User: The target is a Hikeshi-like domain-containing protein from Pentapetalae.

Target sequence: MFGVVFPNRSFPMDISSFAQIDTTHWILDMNTFVEVCIFLLNGLSLPPEKALAVYIQSPGSPFLYCGAVAFGRPSAVLQLPWPDPGGQMQLTADAAPISAKIGVSVEDLASLPSLDVAAEKRIERLALKVGENLFNFMQSFCGVDGSKLVVPIDILDRWFKKFQERSKRDPEYLKGFAL

Starting binder: SSFSRRRILLIVILGIFEAMEDGDYSRESMIRRAVEYLRAASRSGLSDEEIIERAERRIEELLRRRRRR

Structure prediction before any mutation:
């Protein structure tokens, strides 16, 4: 039905590497790798209205949804948002946590909030960073007393022209918005 | 690449400015508009250069309309 590979960390695996819990759920014990490539092996094993949903679980925590693949998008590389105290546990040879898990389940495509949770969260963080930058710029023009700001009528034009000039002059400026 | 990052940022800025033009200054509305515009751009089939040019032109048009009001 599906295959999995942890980029730069494993050989490709298929469904036989997973413990099957029931007809629609598979679990694999794993190290806390930061990403997974998941792919459908063929288009006939999964109905068009279904998806393979991917979850991760740290010990003592609930499963976290990461994303899915479906007939319309049959492969993906998903970021795995482990609660990582620095991301270095798998860099030490004797610190591999055996109880971490990745789960795959067959679910209704329509019930899933997104096919790539990390990608959607990155977009949200970027929008917040831009909004914060704009808000801070607006605050520099007035004192705030209560719930209102008083800004020049051309404040957005001033901000955007500054953004364009800064982007052309400083190649590192745009990186400040990527977290 | 720098084109990819610039494309994403310009679409986000356009979404925020369009929300503000509609009088909607909530964080939720700004984020929703930015996500909608990014999804539309990804489905458009346009090159990064075309997306950047259209986004910049749209932003500048919006800014000109605000100054006239």
């Amino acid at each position: 039905m599906f295959g999995v590979v942890f980029p730069n960390r494993s050989f490709p695996m298929d469904i036989s590497s997973f413990a099957q819990i029931d007809t629609t759920h598979w679990i694999l014990d794993m190290n806390t790798f930061v990403e997974v490539c998941i792919f459908l092996l063929n288009g006939l094993s999964l109905p068009p209205e279904k998806a393979l949903a991917v979850y991760i679980q740290s010990p003592g925590s609930p499963f976290l949804y990461c994303g899915a693949v479906a007939f319309g998008r049959p492969s993906a590389v998903l970021q795995l948002p482990w609660p990582d105290p620095g991301g270095q546990m798998q860099l030490t040879a004797d610190a591999a946590p055996i109880s971490a898990k990745i789960g795959v389940s067959v679910e209704d495509l329509a019930s899933l909030p997104s096919l790539d949770v990390a990608a959607e969260k990155r977009i949200e963080r970027l929008a917040l960073k831009v909004g914060e930058n704009l808000f801070n710029f607006m605050q520099s023009f007035c004192g705030v007393d209560g719930s209102k700001l008083v800004v020049p009528i051309d404040i957005l034009d001033r901000w955007f022209k500054k953004f364009q000039e800064r982007s052309k002059r400083d190649p590192e400026y745009l990186k400040g918005f990527a977290l | 690449s720098s084109f990819s990052r610039r494309r994403i940022l310009l679409i986000v800025i356009l979404g925020i400015f369009e929300a503000m033009e509609d009088g909607d200054y909530s964080r939720e509305s700004m984020i929703r508009r930015a996500v909608e515009y990014l999804r539309a751009a990804s489905r458009s089939g346009l090159s990064d250069e075309e997306i950047i040019e259209r986004a910049e032109r749209r932003i500048e048009e919006l800014l000109r309309r605000r100054r006239r009001r």

All structures and binding effects here are computed predictions, not laboratory measurements.

What happens on changing binder phenylalanine 17 to tyrosine?

Expert: Phe17 rests against target Leu156, Trp159 and Phe160. The edit is predicted to be harmful, so the starting binder remains the reference. The design cannot be placed reliably, but this greasy patch probably suits an added hydroxyl poorly.

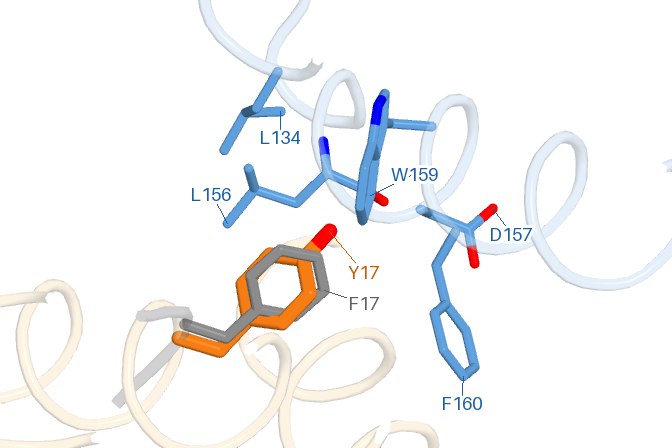
Phenylalanine 17 (gray) to tyrosine (orange), overlaid on the earlier pose, with target Leu134, Leu156, Asp157, Trp159 and Phe160 in blue. Throughout, dashed lines are the polar contacts of just the one model drawn; the text counts only contacts that most of the models share.

User: What about leucine 38 to valine with isoleucine 59 to tryptophan?

Expert: Leu38 touches target Ile123, and Ile59 meets target Phe160. Predicted binding is reduced, and both edits are dropped. No trustworthy pose emerges. Tryptophan may crowd Phe160, or valine may weaken the second helix, but their effects cannot be separated.

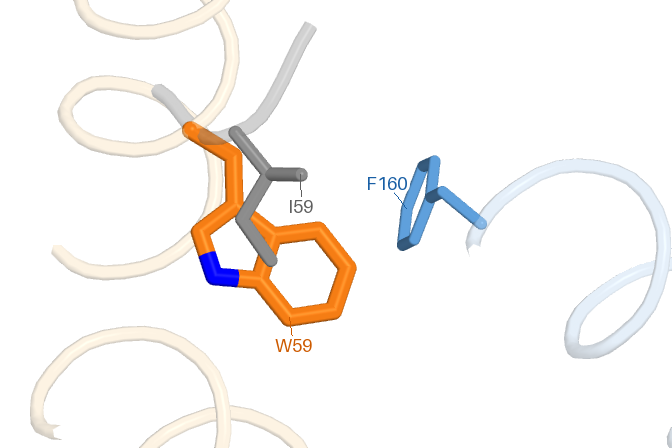
Isoleucine 59 to tryptophan, beside target Phe160.

User: And serine 42 to glutamate?

Expert: Ser42, on the second helix, has no consistent target partner. Predicted binding is greatly improved, making this the reference. Glu42 lies against target Leu115 and hydrogen-bonds to its backbone. That reach apparently outweighs repulsion from target Asp116 and Glu120. Binder Ile8 and Val12 also gain contact with target Ile123.

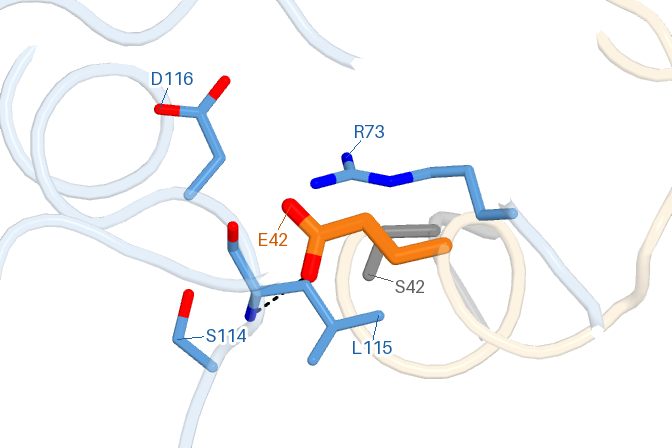
Serine 42 to glutamate, with the old binder overlaid on the new pose, near target Leu115 and Asp116.

User: How does isoleucine 13 to valine fare?

Expert: Ile13, on the first helix, nestles among target Trp159, Phe160 and Phe163. The edit is predicted to be harmless, and the reference stands. Valine reaches the same rings, suggesting the extra carbon is dispensable.

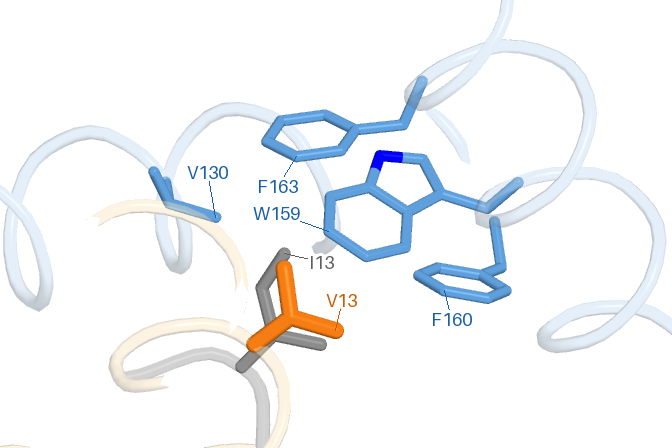
Isoleucine 13 to valine, among target Trp159, Phe160 and Phe163.

User: What does leucine 38 to glutamate do?

Expert: Leu38 now touches target Ala119, Glu120 and Ile123. This edit is predicted to be helpful and joins the reference. Glu38 keeps only Ile123, while binder Tyr25 and Met30 gain target Phe135, and binder Phe17 gains target Phe160. The binder may settle differently, since the local contacts do not explain the gain.

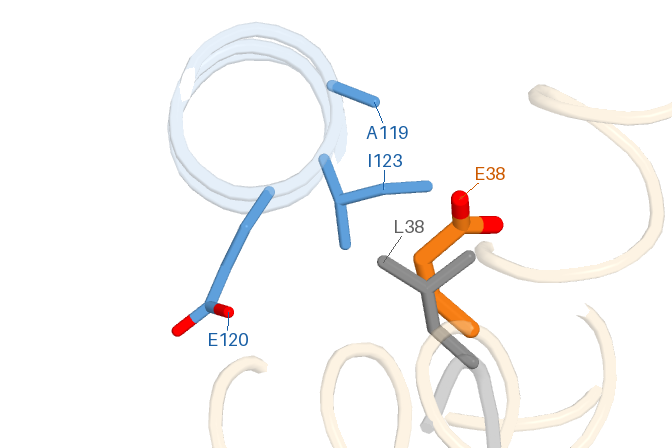
Leucine 38 to glutamate, near target Ala119, Glu120 and Ile123.

User: And tyrosine 25 to phenylalanine?

Expert: Tyr25, in a loop, leans on target Phe135. Predicted binding is unchanged, so tyrosine stays. Phe25 makes no lasting target contact, implying that this ring pairing contributes little.

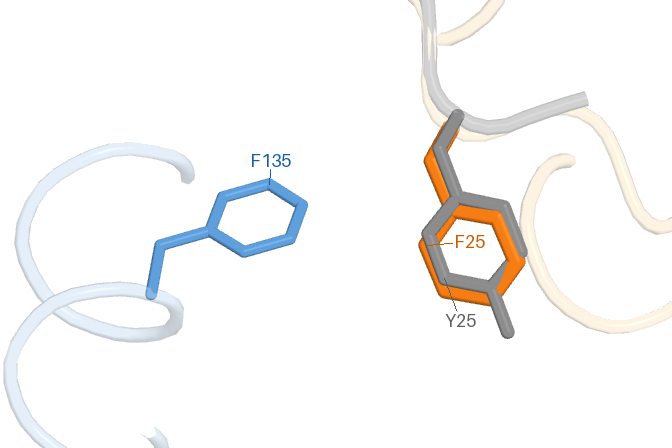
Tyrosine 25 to phenylalanine, with target Phe135.

User: What about isoleucine 13 to valine on this reference?

Expert: Ile13 still meets target Trp159, Phe160 and Phe163. Again the edit is predicted to be harmless and is not kept. Valine preserves those contacts, so either branched hydrophobic residue seems adequate.

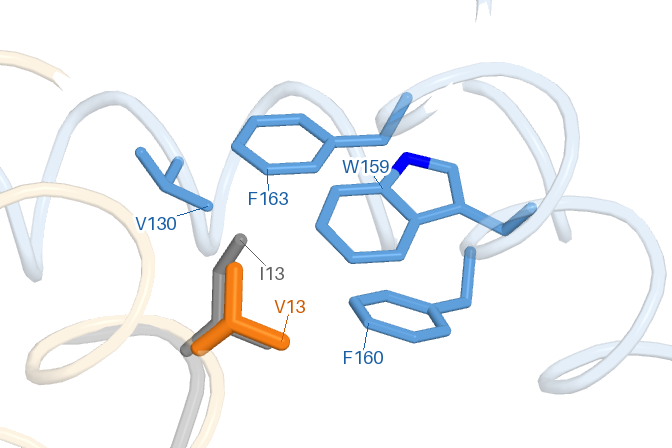
Isoleucine 13 to valine, with target Val130, Trp159, Phe160 and Phe163.

User: And arginine 66 to alanine?

Expert: Arg66, on the third helix, lies against target Leu156. The design leaves predicted binding unchanged, and the reference holds. Alanine only grazes target Ile153 and Leu156, so the long side chain appears optional.

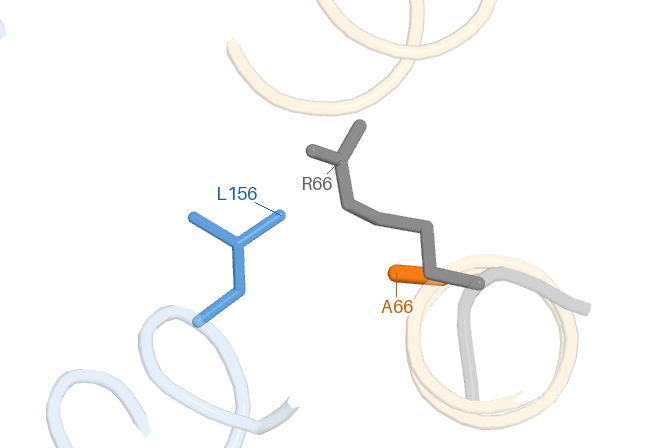
Arginine 66 to alanine, beside target Leu156.

User: What follows from leucine 63 to tryptophan?

Expert: Leu63, on the same helix, fits against target Leu156, Asp157 and Phe160. Predicted binding is sharply reduced, so leucine stays. Tryptophan retains Asp157 and Phe160 but loses Leu156, probably because its broad, rigid ring fits the space poorly.

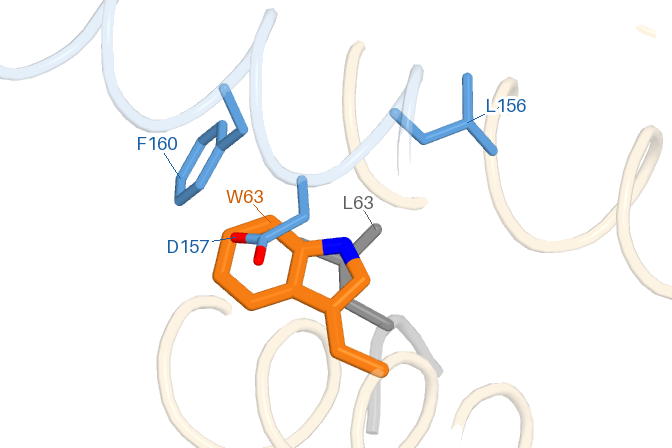
Leucine 63 to tryptophan, against target Leu156, Asp157 and Phe160.

User: How about glutamate 38 to methionine with leucine 63 to asparagine?

Expert: Glu38 touches target Ile123, and Leu63 touches target Leu156, Asp157 and Phe160. The pair is predicted to be harmful and is discarded. Met38 adds target Ala119, while Asn63 loses Phe160. A polar residue on that hydrophobic patch may be costly, though either edit could be responsible.

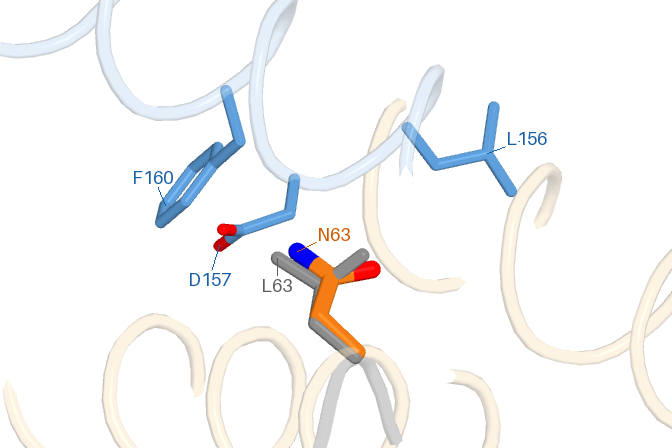
Leucine 63 to asparagine, with target Leu156, Asp157 and Phe160.

User: And isoleucine 8 to glutamate with isoleucine 31 to glutamine?

Expert: Ile8, on the first helix, contacts target Arg122, Ile123 and Leu126. Ile31, on the second, contacts target Glu124 and Leu128. Predicted binding is improved, and this design becomes the reference. Glu8 forms a salt bridge with Arg122, and Gln31 hydrogen-bonds to the Glu124 backbone. Both keep their hydrophobic neighbours, so adding polar bonds while preserving packing likely helps, though neither edit can be credited alone.

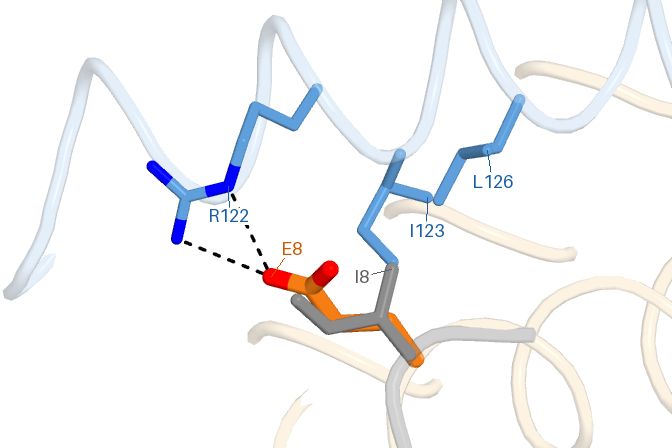
Isoleucine 8 to glutamate, near target Arg122, Ile123 and Leu126.

User: What about isoleucine 11 to leucine?

Expert: Ile11, on the first helix, just brushes target Ile123. With predicted binding unchanged, the reference stands. Leucine finds no regular partner, suggesting a peripheral position.

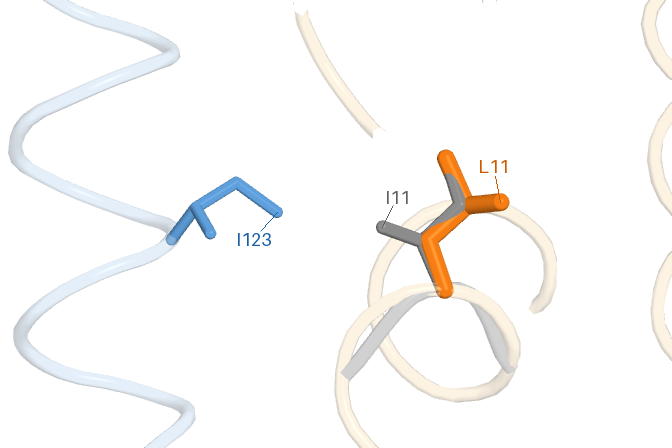
Isoleucine 11 to leucine, near target Ile123.

User: And valine 35 to isoleucine?

Expert: Val35, on the second helix, sits against target Glu120 and Glu124. The edit is predicted to be harmless, but valine stays. Isoleucine meets the same residues, so its extra carbon seems to add little.

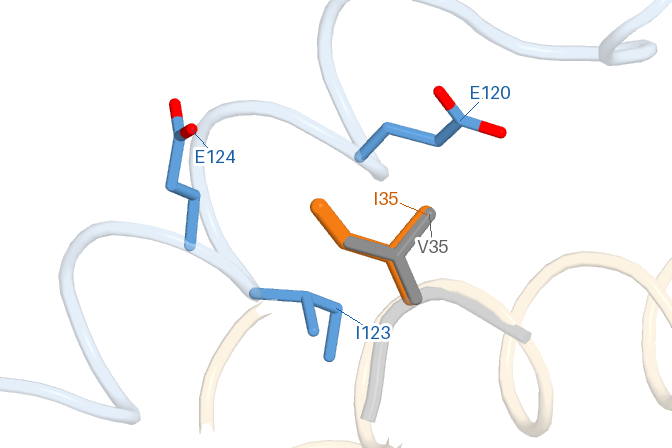
Valine 35 to isoleucine, with target Glu120, Ile123 and Glu124.

User: What does glutamate 42 to lysine do?

Expert: Glu42 touches target Leu115 and Asp116, bonding to the Leu115 backbone. Predicted binding is unchanged, and glutamate remains. Lysine loses that bond but still touches both residues, forms a salt bridge with Asp116 and reaches target Arg73. One polar interaction plausibly replaces another.

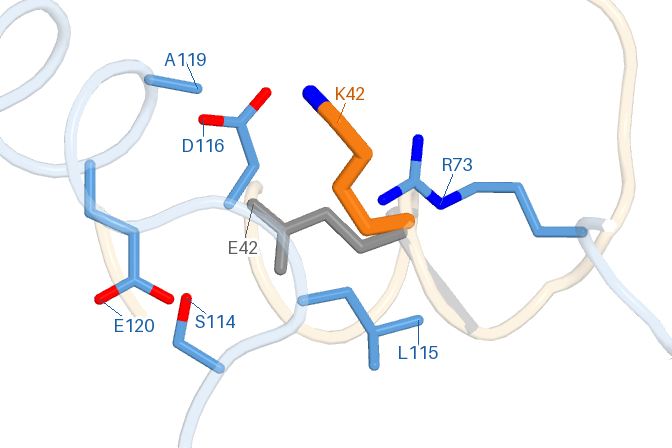
Glutamate 42 to lysine, near target Arg73, Leu115 and Asp116.

User: How about glycine 45 to serine with arginine 67 to asparagine?

Expert: Gly45, in a loop, skims target Gly72, while Arg67, on the third helix, forms a salt bridge with target Asp157. Together the edits are predicted to be harmless, and neither is kept. Ser45 still skims Gly72, and Asn67 only grazes target Ile153, Asp154 and Asp157, so the bridge appears dispensable.

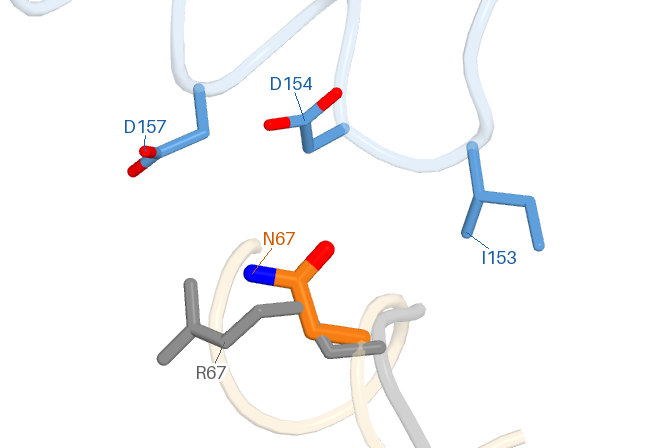
Arginine 67 to asparagine, with target Ile153, Asp154 and Asp157.

User: And glutamate 42 to tyrosine?

Expert: Glu42 holds the target's Leu115 backbone and touches Asp116. This edit is predicted to be harmful, so the reference holds. Tyrosine contacts target Arg73, Leu115, Asp116 and Ala119, trading the backbone bond for a hydrogen bond to Asp116. Perhaps a rigid, neutral ring compensates less well than flexible, charged lysine.

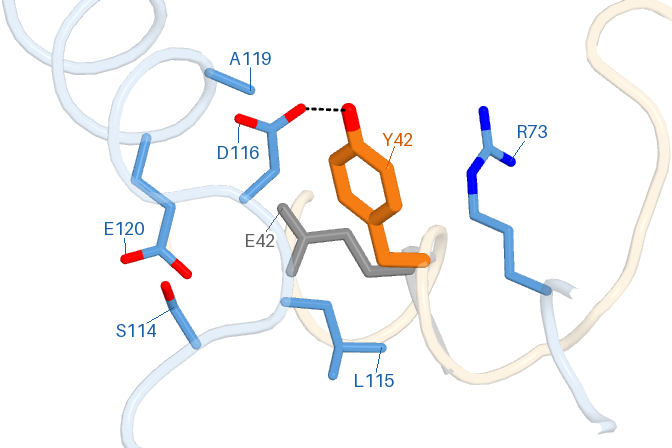
Glutamate 42 to tyrosine, near target Arg73, Leu115, Asp116 and Ala119.

User: What about arginine 39 to serine?

Expert: Arg39, on the second helix, bonds to the target's Pro113 backbone and forms a salt bridge with target Glu120. Predicted binding is unchanged, and arginine stays. Serine hydrogen-bonds to Glu120, which binder Glu38 and Glu42 now also touch, possibly offsetting the losses.

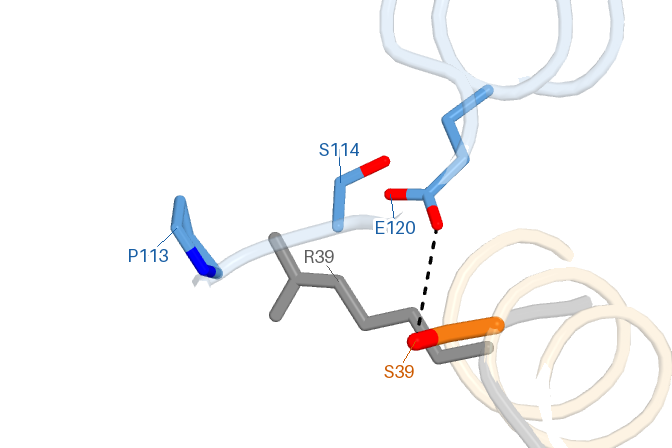
Arginine 39 to serine, with target Pro113, Ser114 and Glu120.

User: Which design is best overall, and what does this target want?

Expert: The best carries serine 42 to glutamate, leucine 38 to glutamate, isoleucine 8 to glutamate and isoleucine 31 to glutamine. Its predicted binding is greatly improved over the start, and its interface is modelled with confidence.

Final binder: SSFSRRRELLIVILGIFEAMEDGDYSRESMQRRAVEYERAAERSGLSDEEIIERAERRIEELLRRRRRR

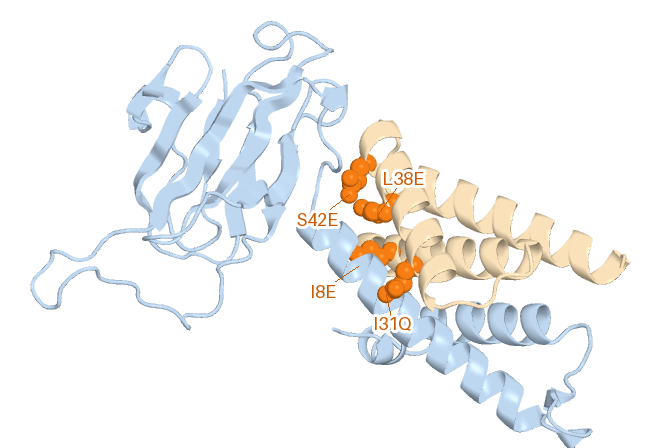
The final complex, with the target pale blue, the binder pale orange and the changed side chains as orange spheres.

The predictions favor a hydrophobic core of well-fitted side chains. Binder Ile13, Phe17 and Leu63 cover the target patch formed by Leu156, Trp159, Phe160 and Phe163. Position 13 accepts isoleucine or valine, while 17 favors phenylalanine and 63 leucine. Binder Leu9, Leu10, Val12, Ile16 and Met20 extend this surface, though no design tests them.

Around that core, the predictions favor long polar side chains: glutamate or lysine at binder position 42, glutamate at 38, and Glu8 together with Gln31. Binder positions 11, 25, 35, 39, 45, 66 and 67 tolerate the edits tried.

They disfavor tyrosine at 17 or 42 and especially tryptophan at 63. Val38 with Trp59, and Met38 with Asn63, are predicted to be harmful as pairs.